The target is a bacterial DUF2188 domain-containing protein: MARTIYRVLPEGGDWKVTRSGTRLAGYARKDDAIDYGRRSALADQPSQLVISRADGTFETEYTYGNDPYPPPG

The starting antibody Fv, with its heavy chain (HC) and light chain (LC) each numbered sequentially: VH: QVQLVQSGAEVKKPGASVKVSCKASGYTFTNYLIHWVRQAPGQGLEWVGWIDPKEGVTFYAQKFRGRVTMTRDTSISTAYMELSRLRSDDTAVYYCARMGNGQYINALDYWGRGTLVTVSS VL: QAVLTQPPSVSGAPGQRVTISCTGSSSNIGAGIDVHWYQQLPGTAPKLLIYGNSNRLSGVPDRFSGSKSGTSASLAITGLQAEDEADYYCQSLDISLAGTVFGGGTQLTVL

Co-folded model of the target and the binder:
């Protein structure tokens, strides 16, 4: 099953959160966008939260759900 | 063998607070979100919020923000929900439920038996 | 009001087929978010019945089936039996509320 991708991206001096390319919300502070993105991704597993720098380049990512372990039971 | 064992029924007066516990067993507690869902007598299910026990991250339904606090103690695999400034319309059965992480992903795959909270003067 | 709309009640005779609809919007089911179904027998906690739109939990009879299309989901029960008499809830995630949403519940009566 493919992971749902949440992104925290710069937006005209502000920050936005997208889900699968669709804009969900905007924030003045990056930390607020990250908090929203993390909560959204945690609630919508399997997911990945990809965080960009202000110049739009990759900074870091977090993966939630469908952890690679344990095996099927 | 997954179990969620909840604390016993509570009777409270308006304005008081209640703290309900939910002890998990049979799985790794920190790997699964715990949701709280309530059901007033004769009514449907109403989502209250969730906690991620790993780091204590919470998210609450708008209706309850400012009155609910969800916490956990990972050393005893227990989640808590505290609701303050109780009103008579907070009378409900409060359930904890685990959110699946693998096969049953995002579904509430195991539920506690519920804790009746009665708010009356 | 409930974000997901279910009929308040449905009924059927033993052996018949019934369906329970769950109507959402573009911010939940229509955003491609899965629907889960729960059965609540009288006096008990809800239990997971269908997950991921159409997958039966282990031990659930194959006369229960789920589907999703557009902004709506449906739970179908064929070969209706007396023990199917219960309340049924759909549940999804709403991305505009950033939270879990339930349908209002459907009381199934077996005549």
């Amino acid at each position: 099953m493919a992971r749902t991708i949440y992104r925290v991206l710069p937006e005209g001096g502000d920050w936005k959160v997208t889900r699968s390319g669709t804009r969900l919300a905007g924030y003045a502070r990056k930390d607020d966008a990250i908090d929203y993105g993390r909560r959204s991704a945690l609630a919508d597993q399997p997911s990945q939260l990809v965080i960009s720098r202000a110049d739009g380049t990759f900074e870091t990512e977090y993966t939630y759900g469908n952890d690679p372990y344990p095996p099927p039971g | 063998q997954v179990q969620l064992v909840q604390s016993g029924a509570e009777v409270k007066k308006p304005g008081a607070s209640v703290k309900v516990s939910c002890k998990a067993s049979g799985y790794t507690f920190t790997n699964y979100l715990i949701h709280w869902v309530r059901q007033a007598p004769g009514q449907g299910l109403e989502w209250v919020g969730w906690i991620d026990p790993k780091e204590g991250v919470t998210f609450y339904a708008q209706k309850f923000r400012g009155r609910v606090t969800m916490t956990r103690d990972t050393s005893i695999s227990t989640a808590y929900m505290e609701l303050s400034r109780l009103r008579s319309d907070d009378t409900a059965v409060y359930y904890c439920a685990r959110m699946g992480n693998g096969q049953y992903i995002n579904a509430l795959d195991y539920w506690g038996r519920g804790t009746l909270v009665t708010v009356s003067s | 009001q409930a974000v997901l709309t279910q009929p308040p009640s449905v009924s059927g005779a033993p052996g018949q087929r019934v369906t329970i609809s769950c109507t959402g919007s573009s911010s939940n089911i229509g955003a491609g978010i899965d629907v889960h179904w729960y059965q609540q027998l009288p006096g008990t906690a809800p239990k997971l019945l269908i997950y991921g739109n159409s997958n039966r939990l282990s031990g659930v009879p194959d006369r229960f089936s789920g589907s999703k299309s557009g902004t709506s989901a449906s739970l179908a029960i064929t070969g209706l039996q007396a023990e199917d008499e219960a309340d049924y809830y759909c549940q999804s995630l709403d991305i505009s509320l950033a939270g879990t949403v339930f349908g209002g519940g459907t009381q199934l009566t077996v005549l």

Every structure and outcome described here was predicted by computation, and none was measured.

## Candidate 1: HC N106L

The starting design served as the reference, the best design so far. HC N106L replaced a CDR-H3 asparagine that lay against target D44 and Q45 and hydrogen-bonded to the backbone of Q45. The candidate ranked far worse and had no reliable binding pose. Leucine is close to asparagine in size, but its side chain cannot hydrogen-bond, so losing the amide was a likely cause.

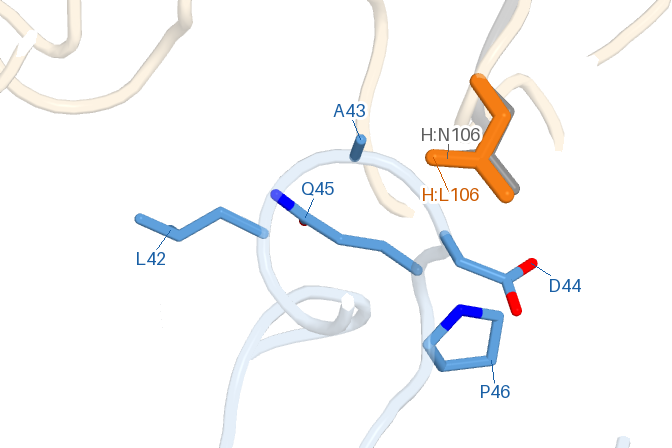
HC N106L laid onto the reference pose near target D44, Q45 and P46, with the old side chain gray, the new one orange and target residues blue. Here and below, any dashes link polar atoms that lie close in one sampled model; the discussion ignores those that don't recur across predictions.

## Candidate 2: LC L93Y

In CDR-L3, LC L93Y changed a leucine that rested on target A43 and D44, where a helix gives way to a loop. It ranked far worse than the reference. Its placement on the target was uncertain, but the longer, rigid tyrosine may have needed more room than the helix end offered.

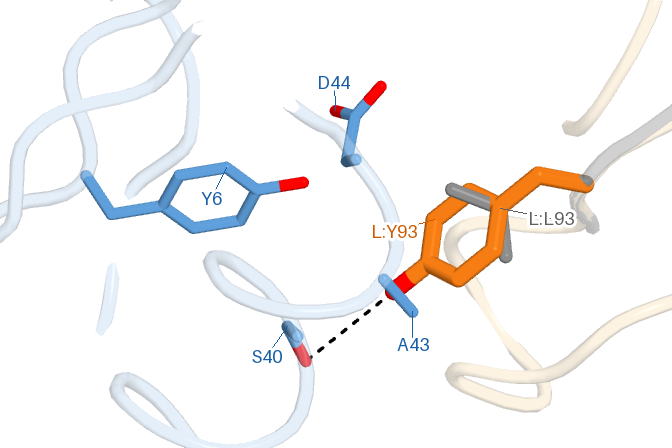
LC L93Y with target Y6, S40, A43 and D44.

## Candidate 3: HC N106S and LC A31W

HC N106S shortened the asparagine bonded to the target Q45 backbone, while LC A31W enlarged a CDR-L1 alanine that only grazed target R19. Together they ranked far worse, and no dependable complex emerged. Serine might have fallen short of the backbone, or tryptophan might have crowded the arginine; the pairing could not separate these possibilities.

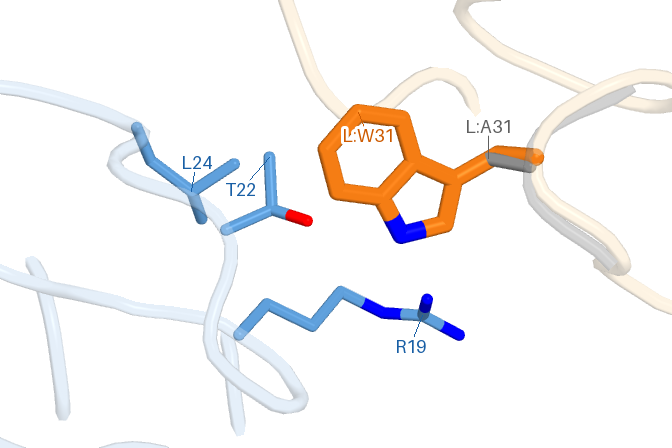
LC A31W laid onto the reference pose, beside target R19, T22 and L24.

## Candidate 4: HC F59L

HC F59L removed a CDR-H2 aromatic ring that leaned on target R39. This candidate ranked about the same, and the reference was kept. Leucine made only faint contact with the arginine, suggesting that close packing by the ring contributed little to predicted binding.

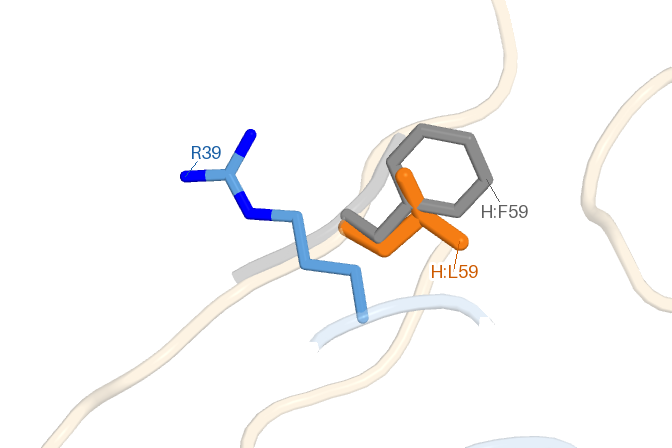
HC F59L next to target R39.

## Candidate 5: HC N101S

HC N101S altered a CDR-H3 residue whose backbone hydrogen-bonded to the backbone of target N66. The result ranked worse. Serine merely brushed target Q45, G65 and N66, the hydrogen bond disappeared, and HC N106 lost its packing against target Q45. A side chain can influence a backbone bond by shaping its loop, and asparagine plausibly helped position CDR-H3 in this way.

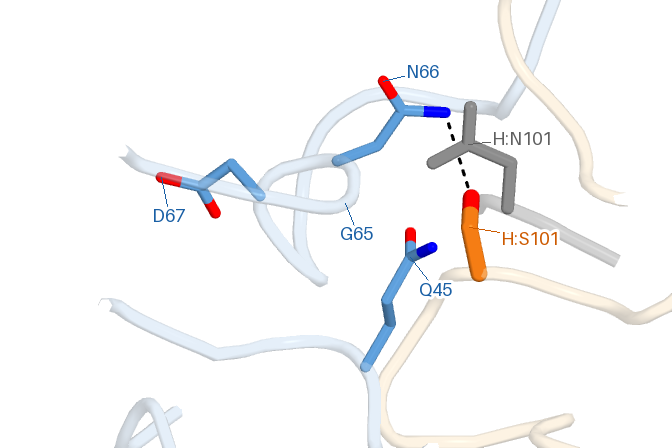
HC N101S with target Q45, G65, N66 and D67.

## Candidate 6: HC N106T

HC N106T put a branched, hydroxyl-bearing side chain in place of the amide that met target D44 and Q45. It ranked worse, with a pose too uncertain to interpret. Threonine can form hydrogen bonds, so polarity alone seemed insufficient. Taken with the leucine result, this suggested that asparagine's reach and geometry mattered.

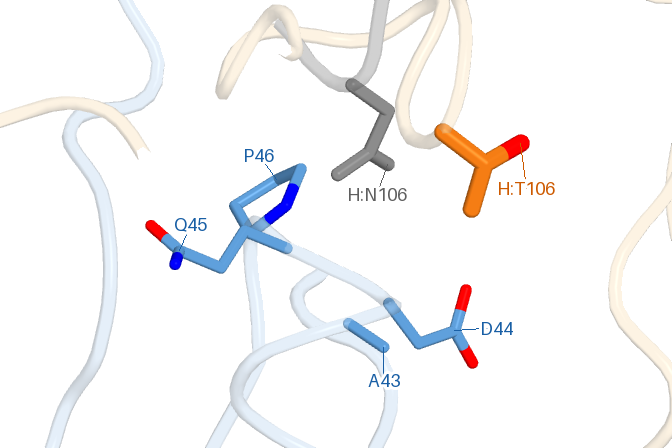
HC N106T beside target A43, D44, Q45 and P46.

## Candidate 7: LC I33Q and LC I95V

LC I33Q and LC I95V changed two isoleucines that lay against target R19. LC I95 also touched target L24 and made a backbone hydrogen bond to target Y36. The pair ranked far worse and could not be placed reliably. Making one side chain polar while trimming the other may have removed too much nonpolar support around the arginine, though either change could have been responsible.

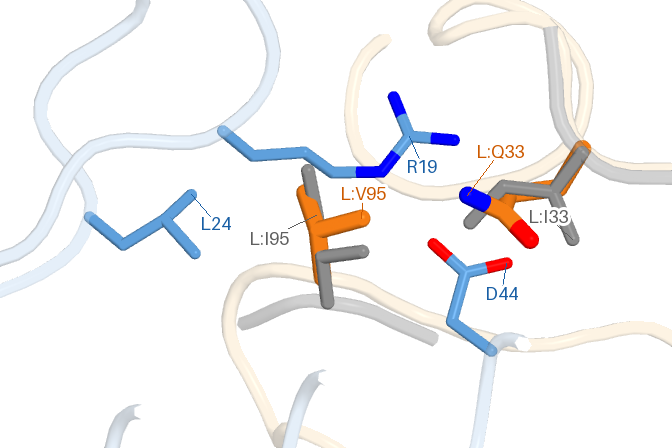
LC I95V and LC I33Q with target R19, L24 and D44.

## Candidate 8: LC I33V

LC I33V took one carbon from the CDR-L1 isoleucine resting on target R19. The ranking was essentially unchanged, so the reference stood. Valine only skimmed the arginine, which implied that snug hydrophobic contact from this position was dispensable.

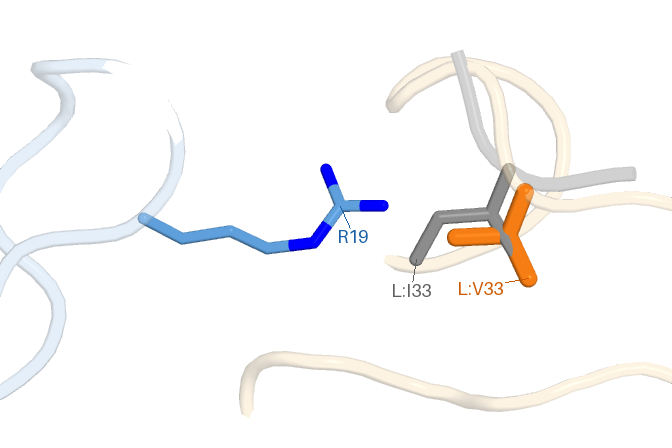
LC I33V beside target R19.

## Candidate 9: HC L33V and HC N106Y

HC L33V shortened a CDR-H1 leucine touching target L42, and HC N106Y replaced the asparagine at target D44 and Q45 with a large aromatic residue. This combination ranked far worse, without a trustworthy pose. Loss of the amide would fit the other results at HC 106, but a cost from the valine could not be excluded.

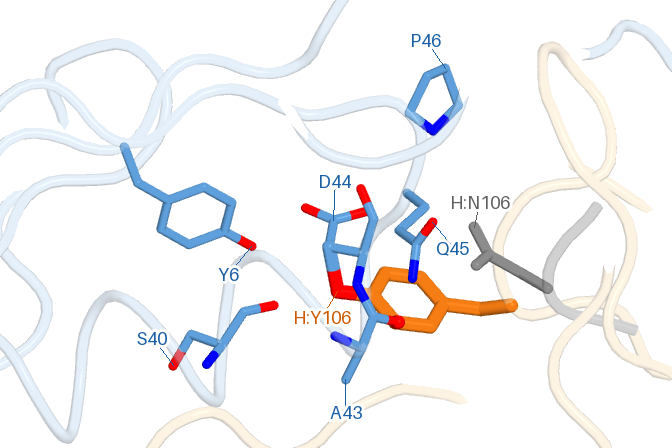
HC N106Y among target Y6, S40, A43, D44, Q45 and P46.

## Candidate 10: LC A98N

LC A98N introduced an amide where a CDR-L3 alanine sat against target Y36. The candidate ranked far worse. No clear binding arrangement was predicted, but a polar group pressed against an aromatic ring may give up water without gaining a hydrogen-bond partner, which could explain the loss.

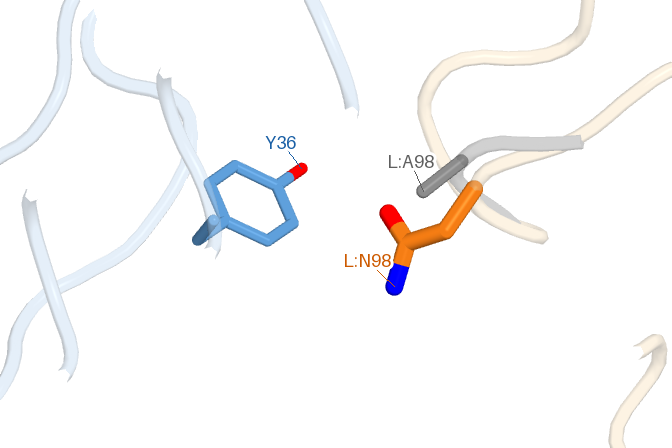
LC A98N laid onto the reference pose, next to target Y36.

## Candidate 11: HC V57E

HC V57E placed a negative charge at a CDR-H2 position in light contact with target R38, R39 and L42. It ranked far worse, leaving the pose unresolved. Nearby arginines do not guarantee a useful salt bridge, and the glutamate may instead have been partly buried beside nonpolar target L42.

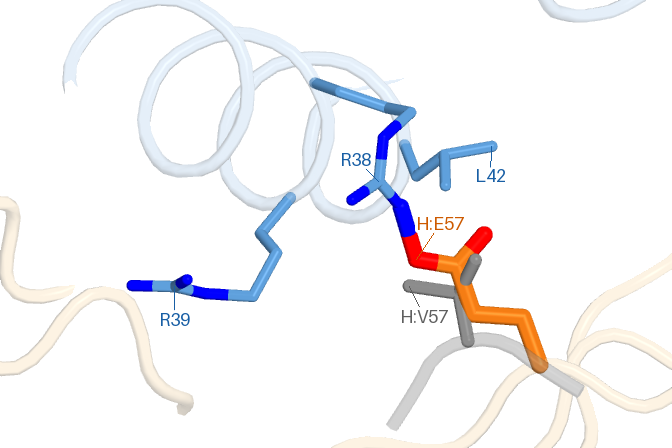
HC V57E with target R38, R39 and L42.

## Candidate 12: HC I105H and LC L93Y

HC I105H replaced a CDR-H3 isoleucine lying on target Q45 and P46, and LC L93Y replaced the leucine on target A43 and D44. The pair ranked worse, and its contacts could not be read reliably. The tyrosine had caused a large drop alone and probably contributed here. The milder decline was weak grounds for judging histidine, which was never tried separately.

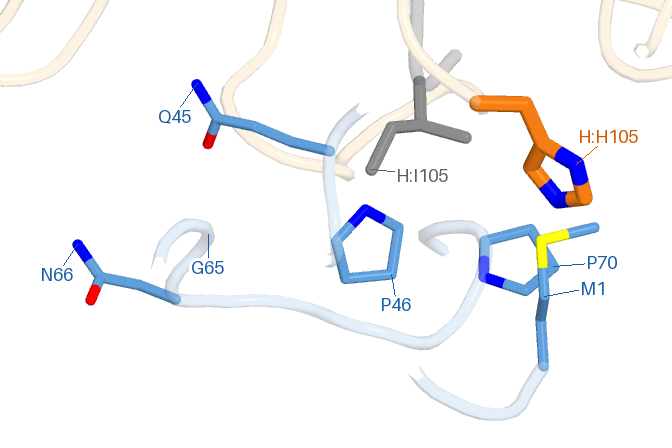
HC I105H with target M1, Q45, P46, G65, N66 and P70.

## Candidate 13: HC Q103G and LC I33N

HC Q103G removed a CDR-H3 side chain that had no consistent target contact, and LC I33N exchanged the isoleucine on target R19 for a short amide. This candidate ranked far better and became the reference, carrying both changes forward.

The antibody shifted on the target. LC N33 hydrogen-bonded to target R19, HC G103 lightly touched target N66 and D67, and HC N101 gained packing against target G65. Meanwhile, HC L33 lost its packing on target L42, as did HC M99 and HC I105 on target Q45. Asparagine can accept a hydrogen bond from arginine, and glycine allows backbone angles that may have let CDR-H3 settle closer to the target loop. Neither change was tested alone, so the gain belonged to the pair.

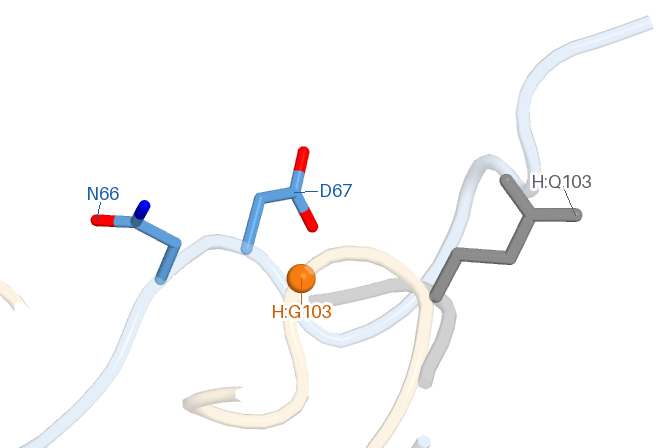
HC Q103G near target N66 and D67, with the previous binder laid onto the new pose.

## Candidate 14: HC N101Y

HC N101Y enlarged the residue that now rested on target G65 and shared a backbone hydrogen bond with target N66. Against the new reference it ranked far worse, with no convincing placement. Since serine had also cost ground here, the close approach of the two loops appeared to suit asparagine's size and shape.

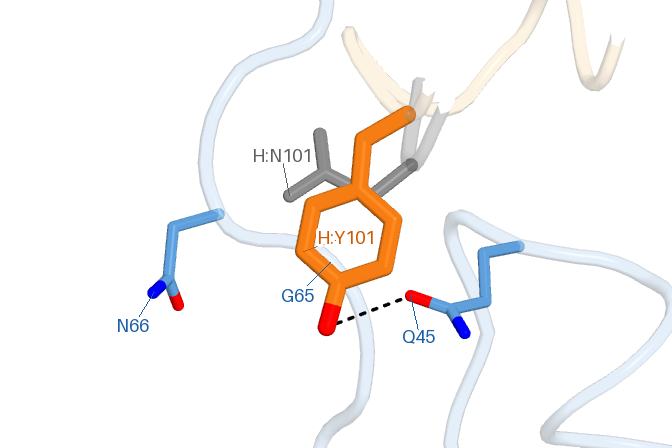
HC N101Y beside target Q45, G65 and N66.

## Candidate 15: LC A98I

LC A98I extended an alanine that, in this reference, hardly reached target Y36. The candidate ranked better and took over as the reference. Isoleucine packed against target Y36 and R39, and LC L93 gained packing on target A43. A larger nonpolar group probably filled space along the helix, against the tyrosine ring and the hydrocarbon stretch of the arginine. That reading also fitted the earlier result with asparagine, which is similar in size but polar.

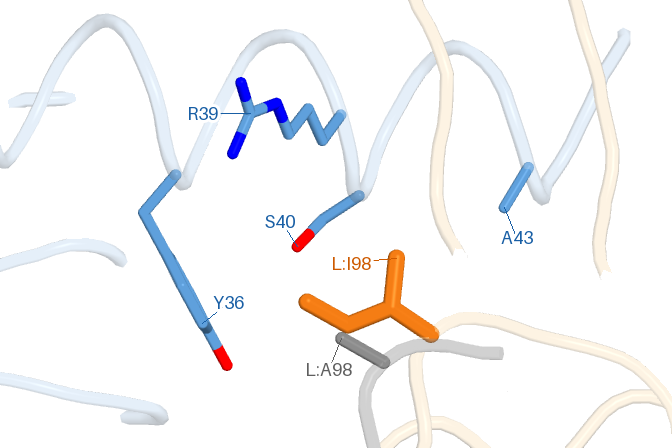
LC A98I with target Y36, R39, S40 and A43.

## Candidate 16: HC G103S and LC I98F

HC G103S added a side chain to the glycine grazing target N66 and P68, while LC I98F replaced the isoleucine on target Y36 and R39. The two together ranked far worse, and neither was kept.

In a shifted pose, LC F98 lay on target S40 and HC S103 had no lasting contact. HC E55 gained a salt bridge to target R38, and HC I105 gained packing on target Q45 and P46. However, LC A31 and LC N33 lost their hydrogen bonds to target R19, and LC L93 lost its packing on target A43. The ring's bulk or the loss of glycine's flexibility may have moved the antibody, and the new HC contacts apparently did not repay the LC losses.

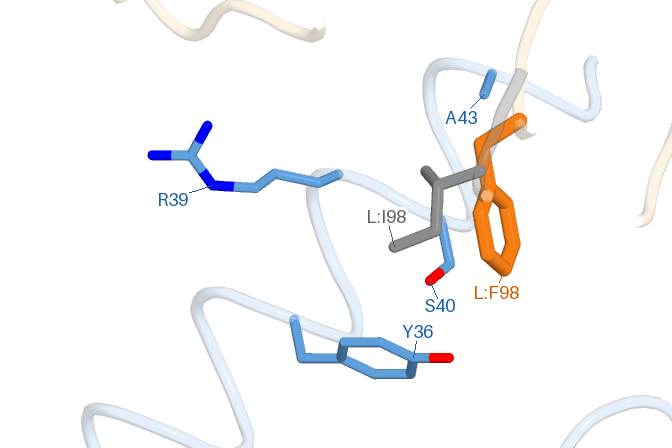
LC I98F with target Y36, R39, S40 and A43.

## Candidate 17: HC L33F and LC I95K

HC L33F enlarged a leucine in marginal contact with target L42, A43 and Q45, and LC I95K replaced the isoleucine against target R19. The candidate ranked far worse and gave no reliable complex. Repulsion between lysine and arginine was one plausible cause, and crowding by phenylalanine another.

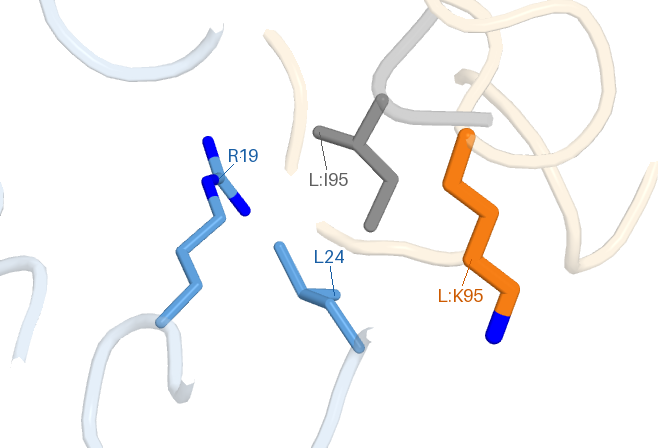
LC I95K laid onto the reference pose, near target R19 and L24.

## What the predictions favored

The best design was candidate 15, which carried HC Q103G, LC I33N and LC A98I. It ranked far better than the start, and its interface was predicted with confidence.

Its sequence: VH: QVQLVQSGAEVKKPGASVKVSCKASGYTFTNYLIHWVRQAPGQGLEWVGWIDPKEGVTFYAQKFRGRVTMTRDTSISTAYMELSRLRSDDTAVYYCARMGNGGYINALDYWGRGTLVTVSS VL: QAVLTQPPSVSGAPGQRVTISCTGSSSNIGAGNDVHWYQQLPGTAPKLLIYGNSNRLSGVPDRFSGSKSGTSASLAITGLQAEDEADYYCQSLDISLIGTVFGGGTQLTVL

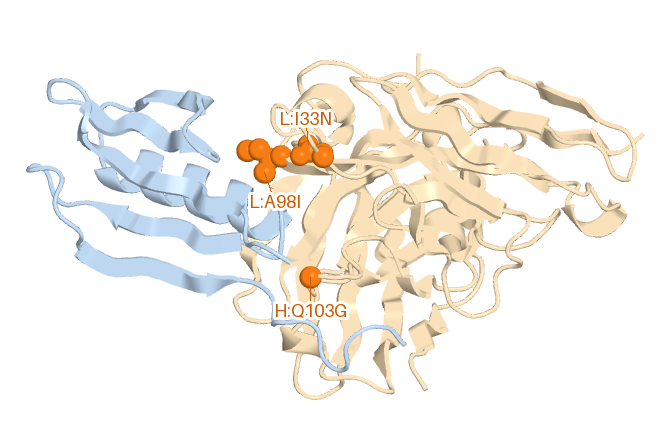
The whole final complex, with the target pale blue, the binder pale orange and the changes HC Q103G, LC I33N and LC A98I as orange spheres.

Along the target helix, the predictions favored nonpolar side chains of fitting size. LC I98 covered target Y36 and R39, and LC L93 met target A43 and D44. HC W50, which was never varied, spanned target R39, L42 and A43, while HC D52 and HC V57 rested on target L42. HC F59 also met target R39, although leucine had served about equally well in the starting design.

Around target R19, the favored arrangement combined packing from LC I95 with hydrogen bonds from LC N33 and the LC A31 backbone. The asparagine at LC 33 was supported only together with glycine at HC 103.

Facing the target loops, the predictions preferred asparagine at HC 101 and HC 106. In the final complex HC N101 lay against target Q45 and G65, while HC Y104 hydrogen-bonded to the target P70 backbone and packed on target P72. HC N106 was not among the main final contacts, so its support came from variants of the starting design.

The predictions disfavored tyrosine at LC 93 or HC 101, serine at HC 101, a polar amide at LC 98 and a negative charge at HC 57. Paired changes also cast doubt on added aromatic bulk at LC 31, LC 98 or HC 33, and on a positive charge beside target R19. Overall, they favored medium-sized hydrophobic residues from CDR-L3 on the helix, short amides facing target R19 and the loops, and few additions of bulk or charge.